Scientist: The target is a HEPN domain-containing protein from unclassified Bacteroidota.

Target sequence: MKEVRPQEWIEIAYSRLEDAQFLLVDERVRTGTAQVYFAVYYACRALLEEEDFYFERHASVTGNVGRVTRYRERLDTSFPTAMQYRREQCDYELFAPDPDDADRWCRKAERFIERAETLL

Starting antibody Fv, numbered sequentially along each chain: VH: QVQLQQSGAELVKPGASVKISCKASGYNFLMYSINWVKQRPGKGLEWIGQISSYSGYTNYNGKFKGKATLTADKSSSTAYMQFSSLTSEDSAVYFCARSRGLILLYFDYWGQGTTLTVSS VL: DIQMTQTTSSLSASLGDRVSISCRASQDISKYLNWYQQKPDGTVKLLIHYADTLASGVPSRFSGSGFGTDYSLTITNLEQEDIATYFCQQDRTSPFTFGAGTKLEIK

The predicted pose of the binder on its target:
């Protein structure tokens, strides 16, 4: 049994974000937004597991990054829960985000992941 | 020990094609993108395009679309830029440079540059 | 395309000085602005990304600032090794454009 290391979660996060960028360029905004969320989620997982916090639910992963004092001043800790909300809207509410908004979220996600990687 | 080693100087005639290589070492080639930048004396720097080492996805500066073709060989950790229909305007130093992803393009390591001279 | 303007093409200063290099974008780039140093031998090094984030291994006497369209690179306590040309570059919108460069010389 092999434990996934925090850096490996960061690698998965970047892979998901590349998928997001490809989907957004192909005008698949709903699916692309979901991949932005997953990219951010995996970065949050890396940060929490670096501090030995393990959560089973996605909402607990995204919701608890801001509670770890080490990260409050170094990251936009409200961004993960915002992306969770946007993914949920895409999944359940017949919602398609504005492509310009999705582009901004994708950029913010890469910046979030880059900062997360430097904090490990 | 990150290194991007570029192929040597090229002297070619107008109308010819050339292929410049950029061999990566000291890092996981698949986790970074390769960008190409043109520098003419007194003209500053121009971004040519990028290639994902992971997926092969490319994005070009429209000025270089149809002129430059970017490829990558995962097995040799080498990126390539091929020019076609060369003119004297293509005489320049060409750099490869890596970025962490496809969206935020800041280039943390650069190759040494390859001088291309197009002369009749 | 977003035009990046470095109005000062060359700059002369003394060792130990504080210098600032300006970069202006033709439209809001929301801090998606990077700074590079090109030494006389042609080698290029990242100094700053996202307007004010210092790249790994870069001395703290380098700093960046700005928002919107106006950005600057500041070098304090100038050293001989700082002889170089400094370029800004935006990564907000493709194509990702560079300023023309500011050449720094030490008197």
């Amino acid at each position: 049994m092999k434990e996934v290391r925090p850096q490996e979660w960061i690698e998965i996060a970047y892979s998901r974000l590349e998928d997001a960028q490809f989907l957004l360029v192909d005008e698949r905004v709903r699916t692309g937004t979901a991949q932005v969320y997953f990219a951010v989620y995996y970065a949050c997982r890396a940060l929490l597991e670096e501090e030995d916090f393990y959560f089973e639910r996605h909402a607990s992963v995204t919701g608890n990054v801001g509670r770890v004092t080490r990260y409050r001043e170094r990251l936009d800790t409200s961004f993960p829960t915002a992306m969770q909300y946007r993914r949920e809207q895409c999944d359940y509410e017949l919602f398609a985000p504005d492509p310009d908004d999705a582009d901004r979220w994708c950029r913010k996600a890469e910046r979030f992941i880059e900062r997360a990687e430097t904090l490990l | 020990q990150v290194q991007l080693q570029q192929s040597g100087a090229e002297l070619v005639k107008p109308g010819a094609s050339v292929k410049i290589s950029c061999k990566a070492s000291g890092y996981n080639f698949l986790m970074y993108s390769i960008n190409w930048v043109k520098q003419r004396p007194g003209k500053g720097l121009e971004w040519i395009g990028q290639i994902s080492s992971y997926s092969g996805y490319t994005n070009y500066n429209g000025k270089f679309k149809g002129k430059a073709t970017l490829t990558a060989d995962k097995s040799s950790s080498t990126a390539y830029m091929q020019f076609s229909s060369l003119t004297s305007e293509d005489s320049a130093v060409y750099f490869c440079a890596r970025s962490r992803g496809l969206i935020l393009l800041y280039f943390d390591y650069w190759g040494q540059g390859t001088t291309l001279t197009v002369s009749s | 395309d977003i035009q990046m303007t470095q109005t000062t093409s060359s700059l002369s200063a003394s060792l130990g000085d504080r210098v600032s290099i300006s970069c202006r974008a033709s439209q809001d780039i929301s801090k998606y602005l990077n700074w590079y140093q090109q030494k006389p031998d042609g080698t290029v090094k990242l100094l700053i990304h996202y307007a004010d984030t210092l790249a790994s291994g870069v001395p703290s006497r380098f700093s960046g600032s700005g928002f919107g369209t106006d950005y600057s690179l500041t070098i304090t306590n100038l050293e001989q090794e700082d002889i170089a040309t400094y370029f800004c570059q935006q990564d907000r919108t493709s194509p990702f454009t560079f300023g023309a460069g500011t050449k720094l010389e030490i008197k």

Colleague: All structures and binding outcomes here are computed, not measured.

Scientist: Heavy-chain L104, in CDR-H3, lies against target E110 and R111, its backbone hydrogen-bonding to E110. Is the predicted effect of L104S on affinity positive, negative or null?

Colleague: Negative, so the parent sequence stays. Serine hydrogen-bonds to E110, but here that apparently cannot replace leucine's packing.

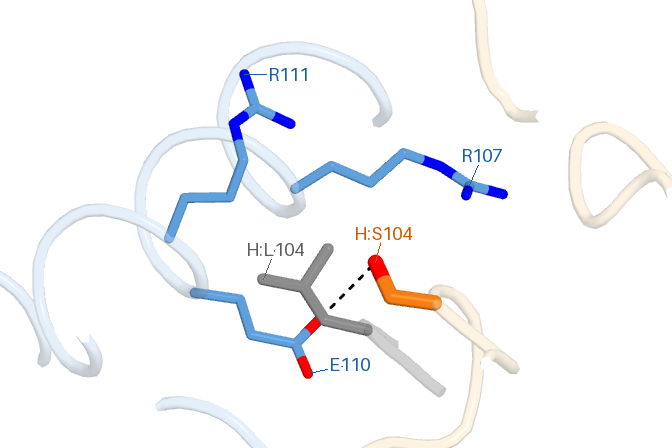
Heavy-chain L104S near target R107, E110 and R111, with the old side chain gray, the new orange and target residues blue. Each close-up shows one of several predicted models, with close polar atoms joined by dashes; a bond that most other predictions lack is treated as absent in the text.

Scientist: Heavy-chain Y54 grazes target E18, and light-chain Y32 rests on R107. How does the Y54R, Y32W mutant compare with the parent sequence?

Colleague: It is predicted to bind more weakly. Arginine only brushes target S15 and E18, tryptophan stays on R107, and heavy-chain L104 loses its bond to E110. Neither edit can be blamed alone.

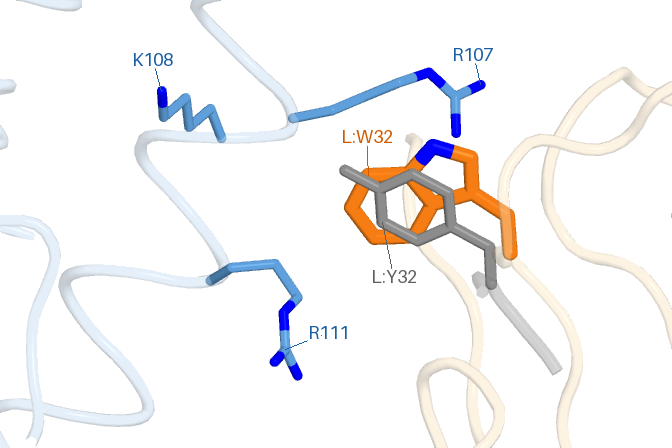
Light-chain Y32W beside target R107, K108 and R111.

Scientist: Heavy-chain G101 hardly reaches target E110. Would I regret ordering G101F?

Colleague: Probably; predicted binding gets much worse, with no reliable pose. Perhaps the loop, as it stands, cannot accommodate a ring.

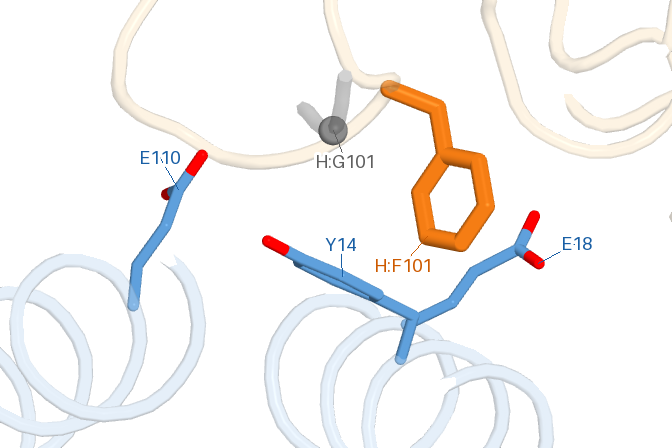
Heavy-chain G101F with target Y14, E18 and E110.

Scientist: Take those lightly touching heavy-chain positions and the light-chain tyrosine on target R107. Would heavy-chain Y54S and G101T with light-chain Y32I strengthen binding?

Colleague: No, it is expected to weaken sharply. The placement is too uncertain to single out a cause.

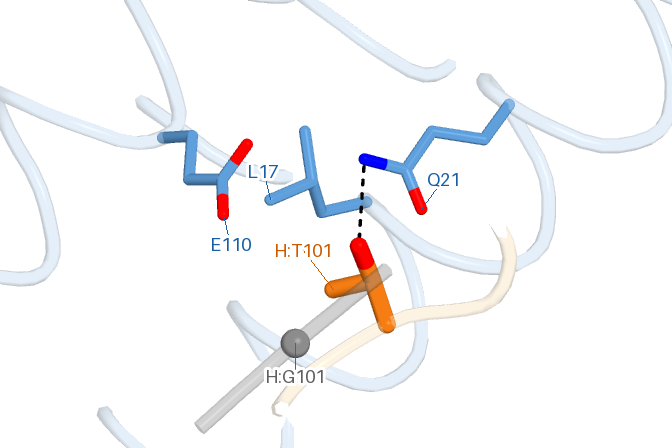
Heavy-chain G101T with target L17, Q21 and E110.

Scientist: Heavy-chain S55 hydrogen-bonds to target E18, I103 contacts L17, Q21, C106 and R107, and L104 meets E110 and R111. What do S55T, I103P and L104F do together?

Colleague: The predicted effect is strongly negative, again without a trustworthy pose. Proline might distort the loop, but the edits cannot be separated.

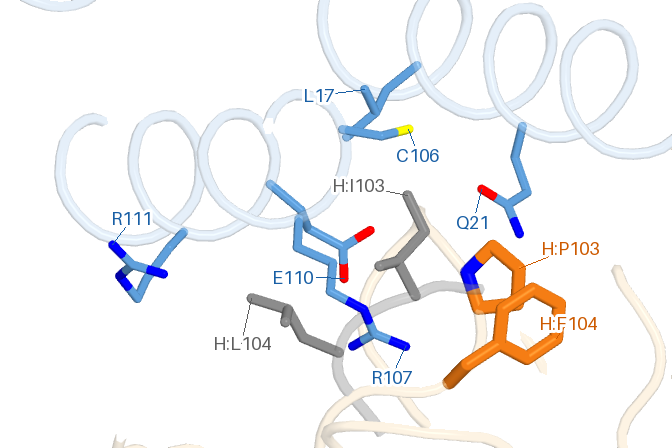
Heavy-chain I103P and L104F laid onto the parent sequence's pose, near target Q21, R107 and E110.

Scientist: How does heavy-chain L104I alone compare, replacing the leucine on target E110 and R111?

Colleague: It binds more tightly in the prediction and becomes the parent sequence. The pose shifts: isoleucine nestles against target Q21, C106, R107 and E110, with a backbone hydrogen bond to Q21. Its branching near the backbone may seat the loop better, outweighing a lost salt bridge between heavy-chain R100 and target E117.

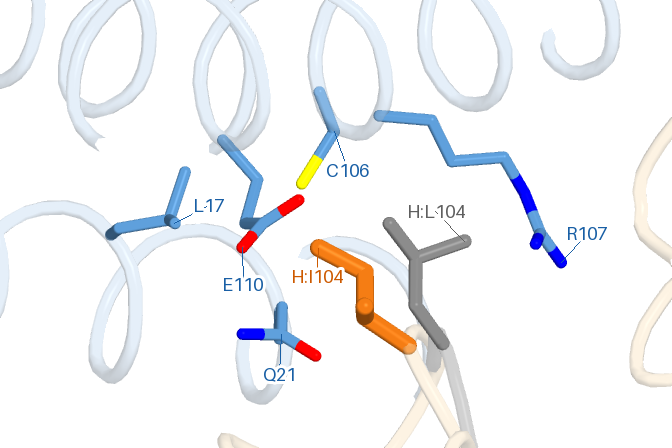
Heavy-chain L104I, with the old binder laid onto the new pose, near target Q21, C106, R107 and E110.

Scientist: Light-chain D91, in CDR-L3, holds target R107 by a salt bridge and a backbone hydrogen bond. Would I regret D91E?

Colleague: Not really; predicted binding is about unchanged, so D91 stays. Glutamate keeps both interactions, suggesting either acid's length will do.

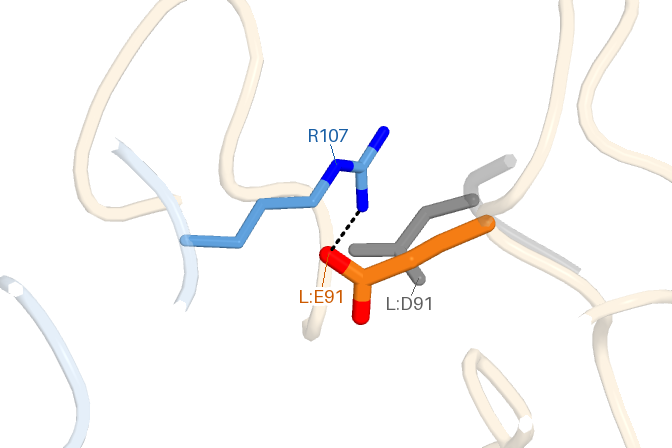
Light-chain D91E beside target R107.

Scientist: Heavy-chain L30, in CDR-H1, and Y54, in CDR-H2, now make no lasting target contact. Would L30T with Y54R strengthen binding?

Colleague: Yes, it is predicted to, and both enter the parent sequence. T30 remains out of contact, while R54 forms a salt bridge with target D19, hydrogen-bonds to S15 and leans on E18. The shifted pose plausibly brings this acidic patch within arginine's reach, though T30 may contribute too.

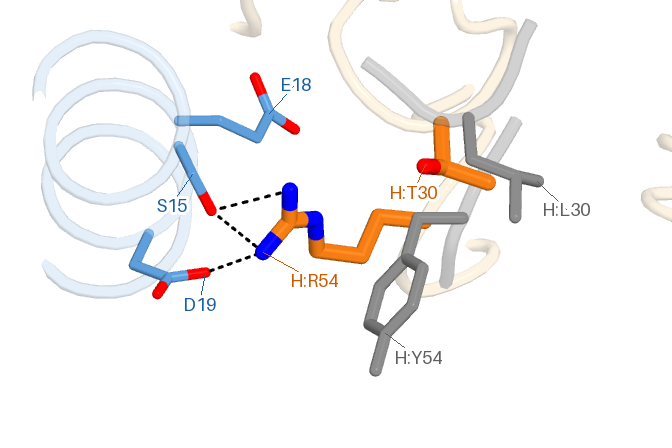
Heavy-chain Y54R and L30T, with target S15, E18 and D19.

Scientist: Heavy-chain L102 covers target F22 and V25, I104 touches Q21, R107 and E110, and both backbones bond to Q21. What is the effect of L102F with I104S?

Colleague: Negative, by prediction, so the pair is set aside. The pose moves, and F102 keeps Q21 but leaves F22 and V25. S104 hydrogen-bonds to R107 and E110, which may not repay the lost nonpolar contact.

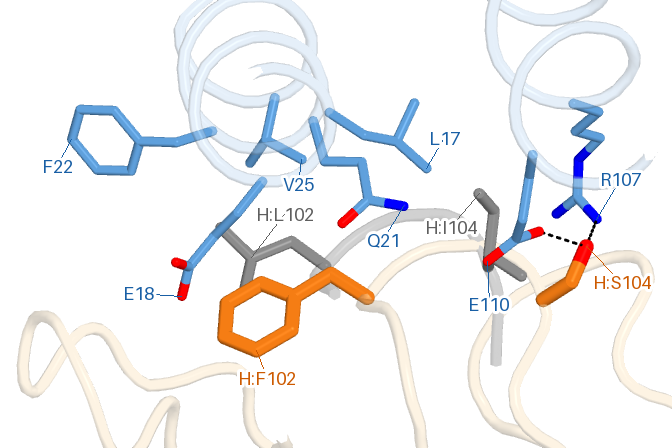
Heavy-chain I104S and L102F with target Q21, F22, V25, R107 and E110.

Scientist: Heavy-chain G101 only skims target E18 and Q21. How does G101F compare when combined with those same L102F and I104S edits?

Colleague: This mutant is predicted to bind more tightly than the parent sequence, and all three edits carry forward. F101 spreads across target Y14, L17, E110 and E114, F102 contacts Q21 and F22, and S104 bonds to R107 and E110. Only G101F separates it from the previous mutant, so the ring makes the difference here. Since it fares badly in the starting design, it probably needs suitable neighbors, perhaps the smaller residue at 104.

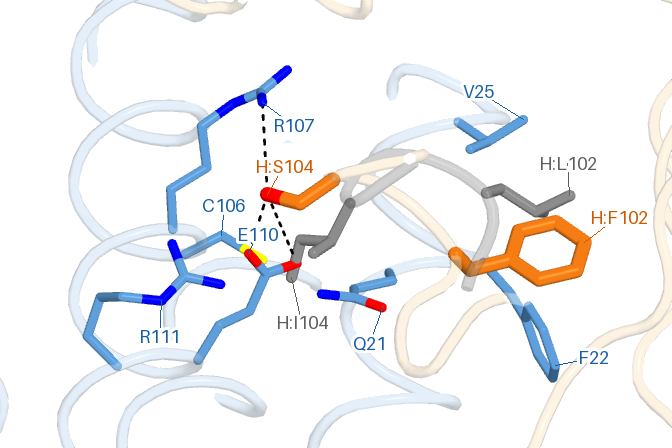
Heavy-chain I104S and L102F with target Q21, F22, R107 and E110.

Scientist: Heavy-chain Y57 lies against target F22 and D26, and hydrogen-bonds to D26. Would I regret Y57L?

Colleague: Probably; modelled binding falls steeply. Leucine still touches F22 but loses D26, suggesting that tyrosine's reach and hydroxyl matter.

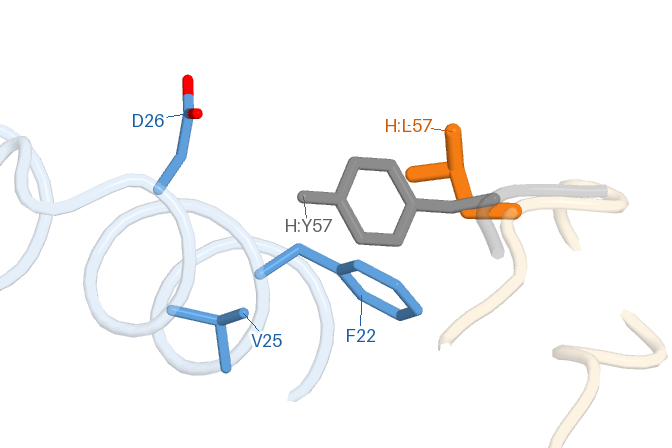
Heavy-chain Y57L near target F22, V25 and D26.

Scientist: Would binding strengthen with heavy-chain Y57N at that spot, plus I103T, replacing the isoleucine on target Q21 and R107?

Colleague: No, it is expected to weaken. N57 also keeps F22 and misses D26. T103 gives up Q21 but gains hydrogen bonds to E110, which might cushion the loss.

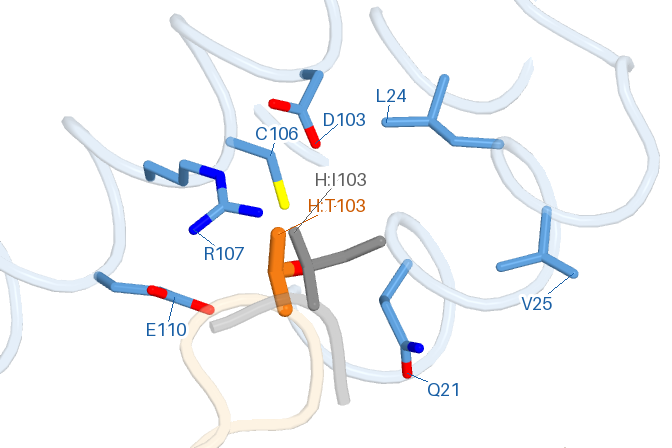
Heavy-chain I103T near target Q21, R107 and E110.

Scientist: Heavy-chain F101 spans target Y14, L17, E110 and E114. What is the effect of F101L?

Colleague: Strongly negative in the prediction. Leucine retains all but E114, while heavy-chain S52 and S55 slip off target F22. The broad ring probably fills this surface better and steadies the neighboring contacts.

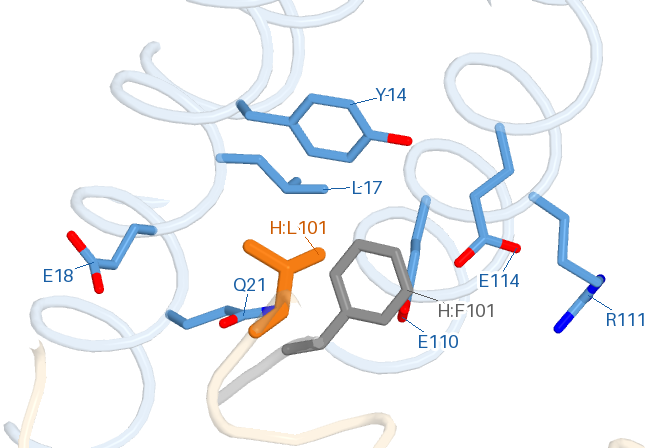
Heavy-chain F101L among target Y14, L17, E110 and E114.

Scientist: Heavy-chain R54 touches target S15 and pairs with E18 and D19, heavy-chain S55 touches F22, and light-chain D91's backbone bonds to R107. How does the R54F, S55W, D91N mutant compare?

Colleague: Its predicted binding is much weaker. N91 keeps the backbone bond and W55 hydrogen-bonds to D19, but F54 finds no stable contact. Losing the salt bridges is a likely contributor.

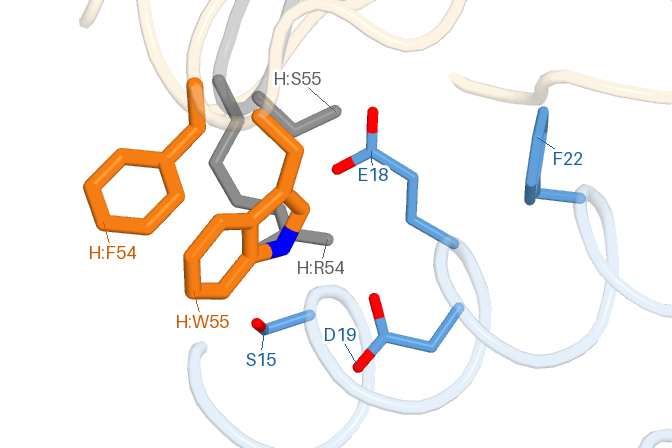
Heavy-chain R54F and S55W near target S15, E18, D19 and F22.

Scientist: Heavy-chain F102 sits on target Q21 and F22, next to F101 on the Y14 patch. Would I regret F101L and F102L, with D91S at the light-chain contact to R107?

Colleague: Probably; computed binding is far worse. L101 again misses E114, L102 trades Q21 for E18, and S91 preserves the backbone bond. F101L is very costly alone, so this says little about the others.

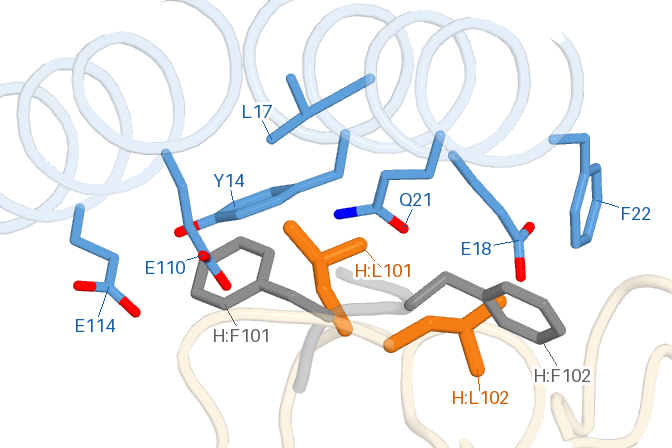
Heavy-chain F101L and F102L with target Y14, E18, Q21, F22 and E114.

Scientist: Heavy-chain S52 bonds to target E18 and touches F22, R54 pairs with E18 and D19, and I103 meets Q21 and R107. Would S52R, R54S and I103N strengthen binding?

Colleague: No, the prediction is a large drop. R52 forms a salt bridge with E18, but S54 scarcely reaches the target, and N103 offers just a backbone bond to R107. Relocating the charge leaves D19 unpaired and, with the packing lost at 103, may explain it.

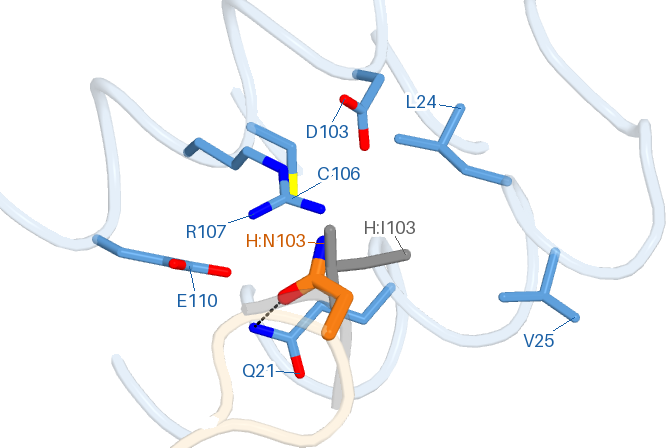
Heavy-chain I103N near target Q21, C106 and R107.

Scientist: Heavy-chain F102 contacts target Q21 and F22, and light-chain Y32 rests on R107. What is the effect of F102N with Y32W?

Colleague: It is predicted to be negative. N102 moves to target E110 and hydrogen-bonds to E114, while W32 adds R111. Abandoning Q21 and F22 may be the cost, although Y32W appears in an earlier weakened mutant too.

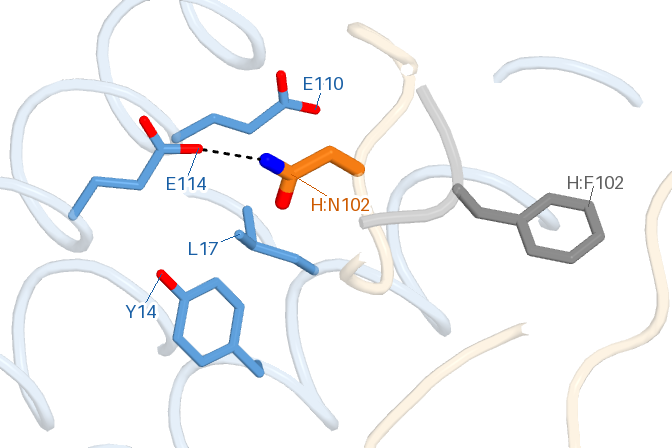
Heavy-chain F102N, with the old binder laid onto the new pose, near target Y14, L17, E110 and E114.

Scientist: Which design is best overall?

Colleague: The one with heavy-chain L30T, Y54R, G101F, L102F and L104S, the last by way of isoleucine. It is predicted to bind far better than the start, with a confidently modelled interface.

Final sequence: VH: QVQLQQSGAELVKPGASVKISCKASGYNFTMYSINWVKQRPGKGLEWIGQISSRSGYTNYNGKFKGKATLTADKSSSTAYMQFSSLTSEDSAVYFCARSRFFISLYFDYWGQGTTLTVSS VL: DIQMTQTTSSLSASLGDRVSISCRASQDISKYLNWYQQKPDGTVKLLIHYADTLASGVPSRFSGSGFGTDYSLTITNLEQEDIATYFCQQDRTSPFTFGAGTKLEIK

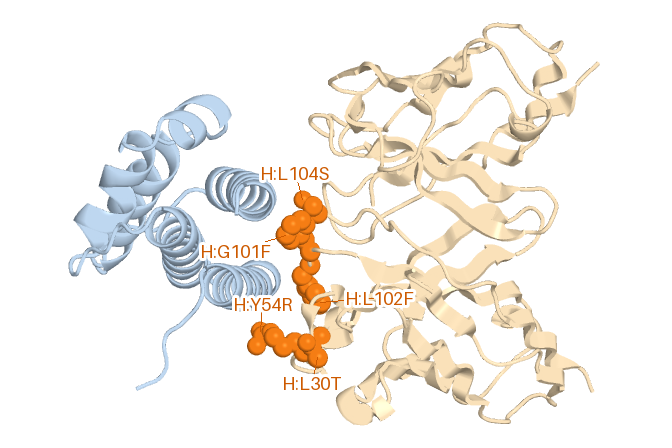
The final complex, with the target pale blue, the binder pale orange and side chains that differ from the start as orange spheres.

Scientist: So what does this target want from a binder?

Colleague: On this helical, acid-rich face, the predictions favor rings backed by well-placed polar groups. In the heavy chain, that means phenylalanine at 101 over target Y14 and L17, tyrosine at 57 reaching F22 and D26, and arginine at 54 against E18 and D19. With less direct evidence, they favor nonpolar residues at 102 and 103 around target Q21, F22 and R107. Heavy-chain 104 depends on context: isoleucine suits the glycine-containing loop, while serine works alongside both phenylalanines. Light-chain Y32 and D91 flank target R107, and 91 tolerates either acid.

The predictions argue against swapping the heavy-chain rings at 57 or 101 for leucine, removing the charge at 54, or assuming an edit behaves the same way once its neighbors change.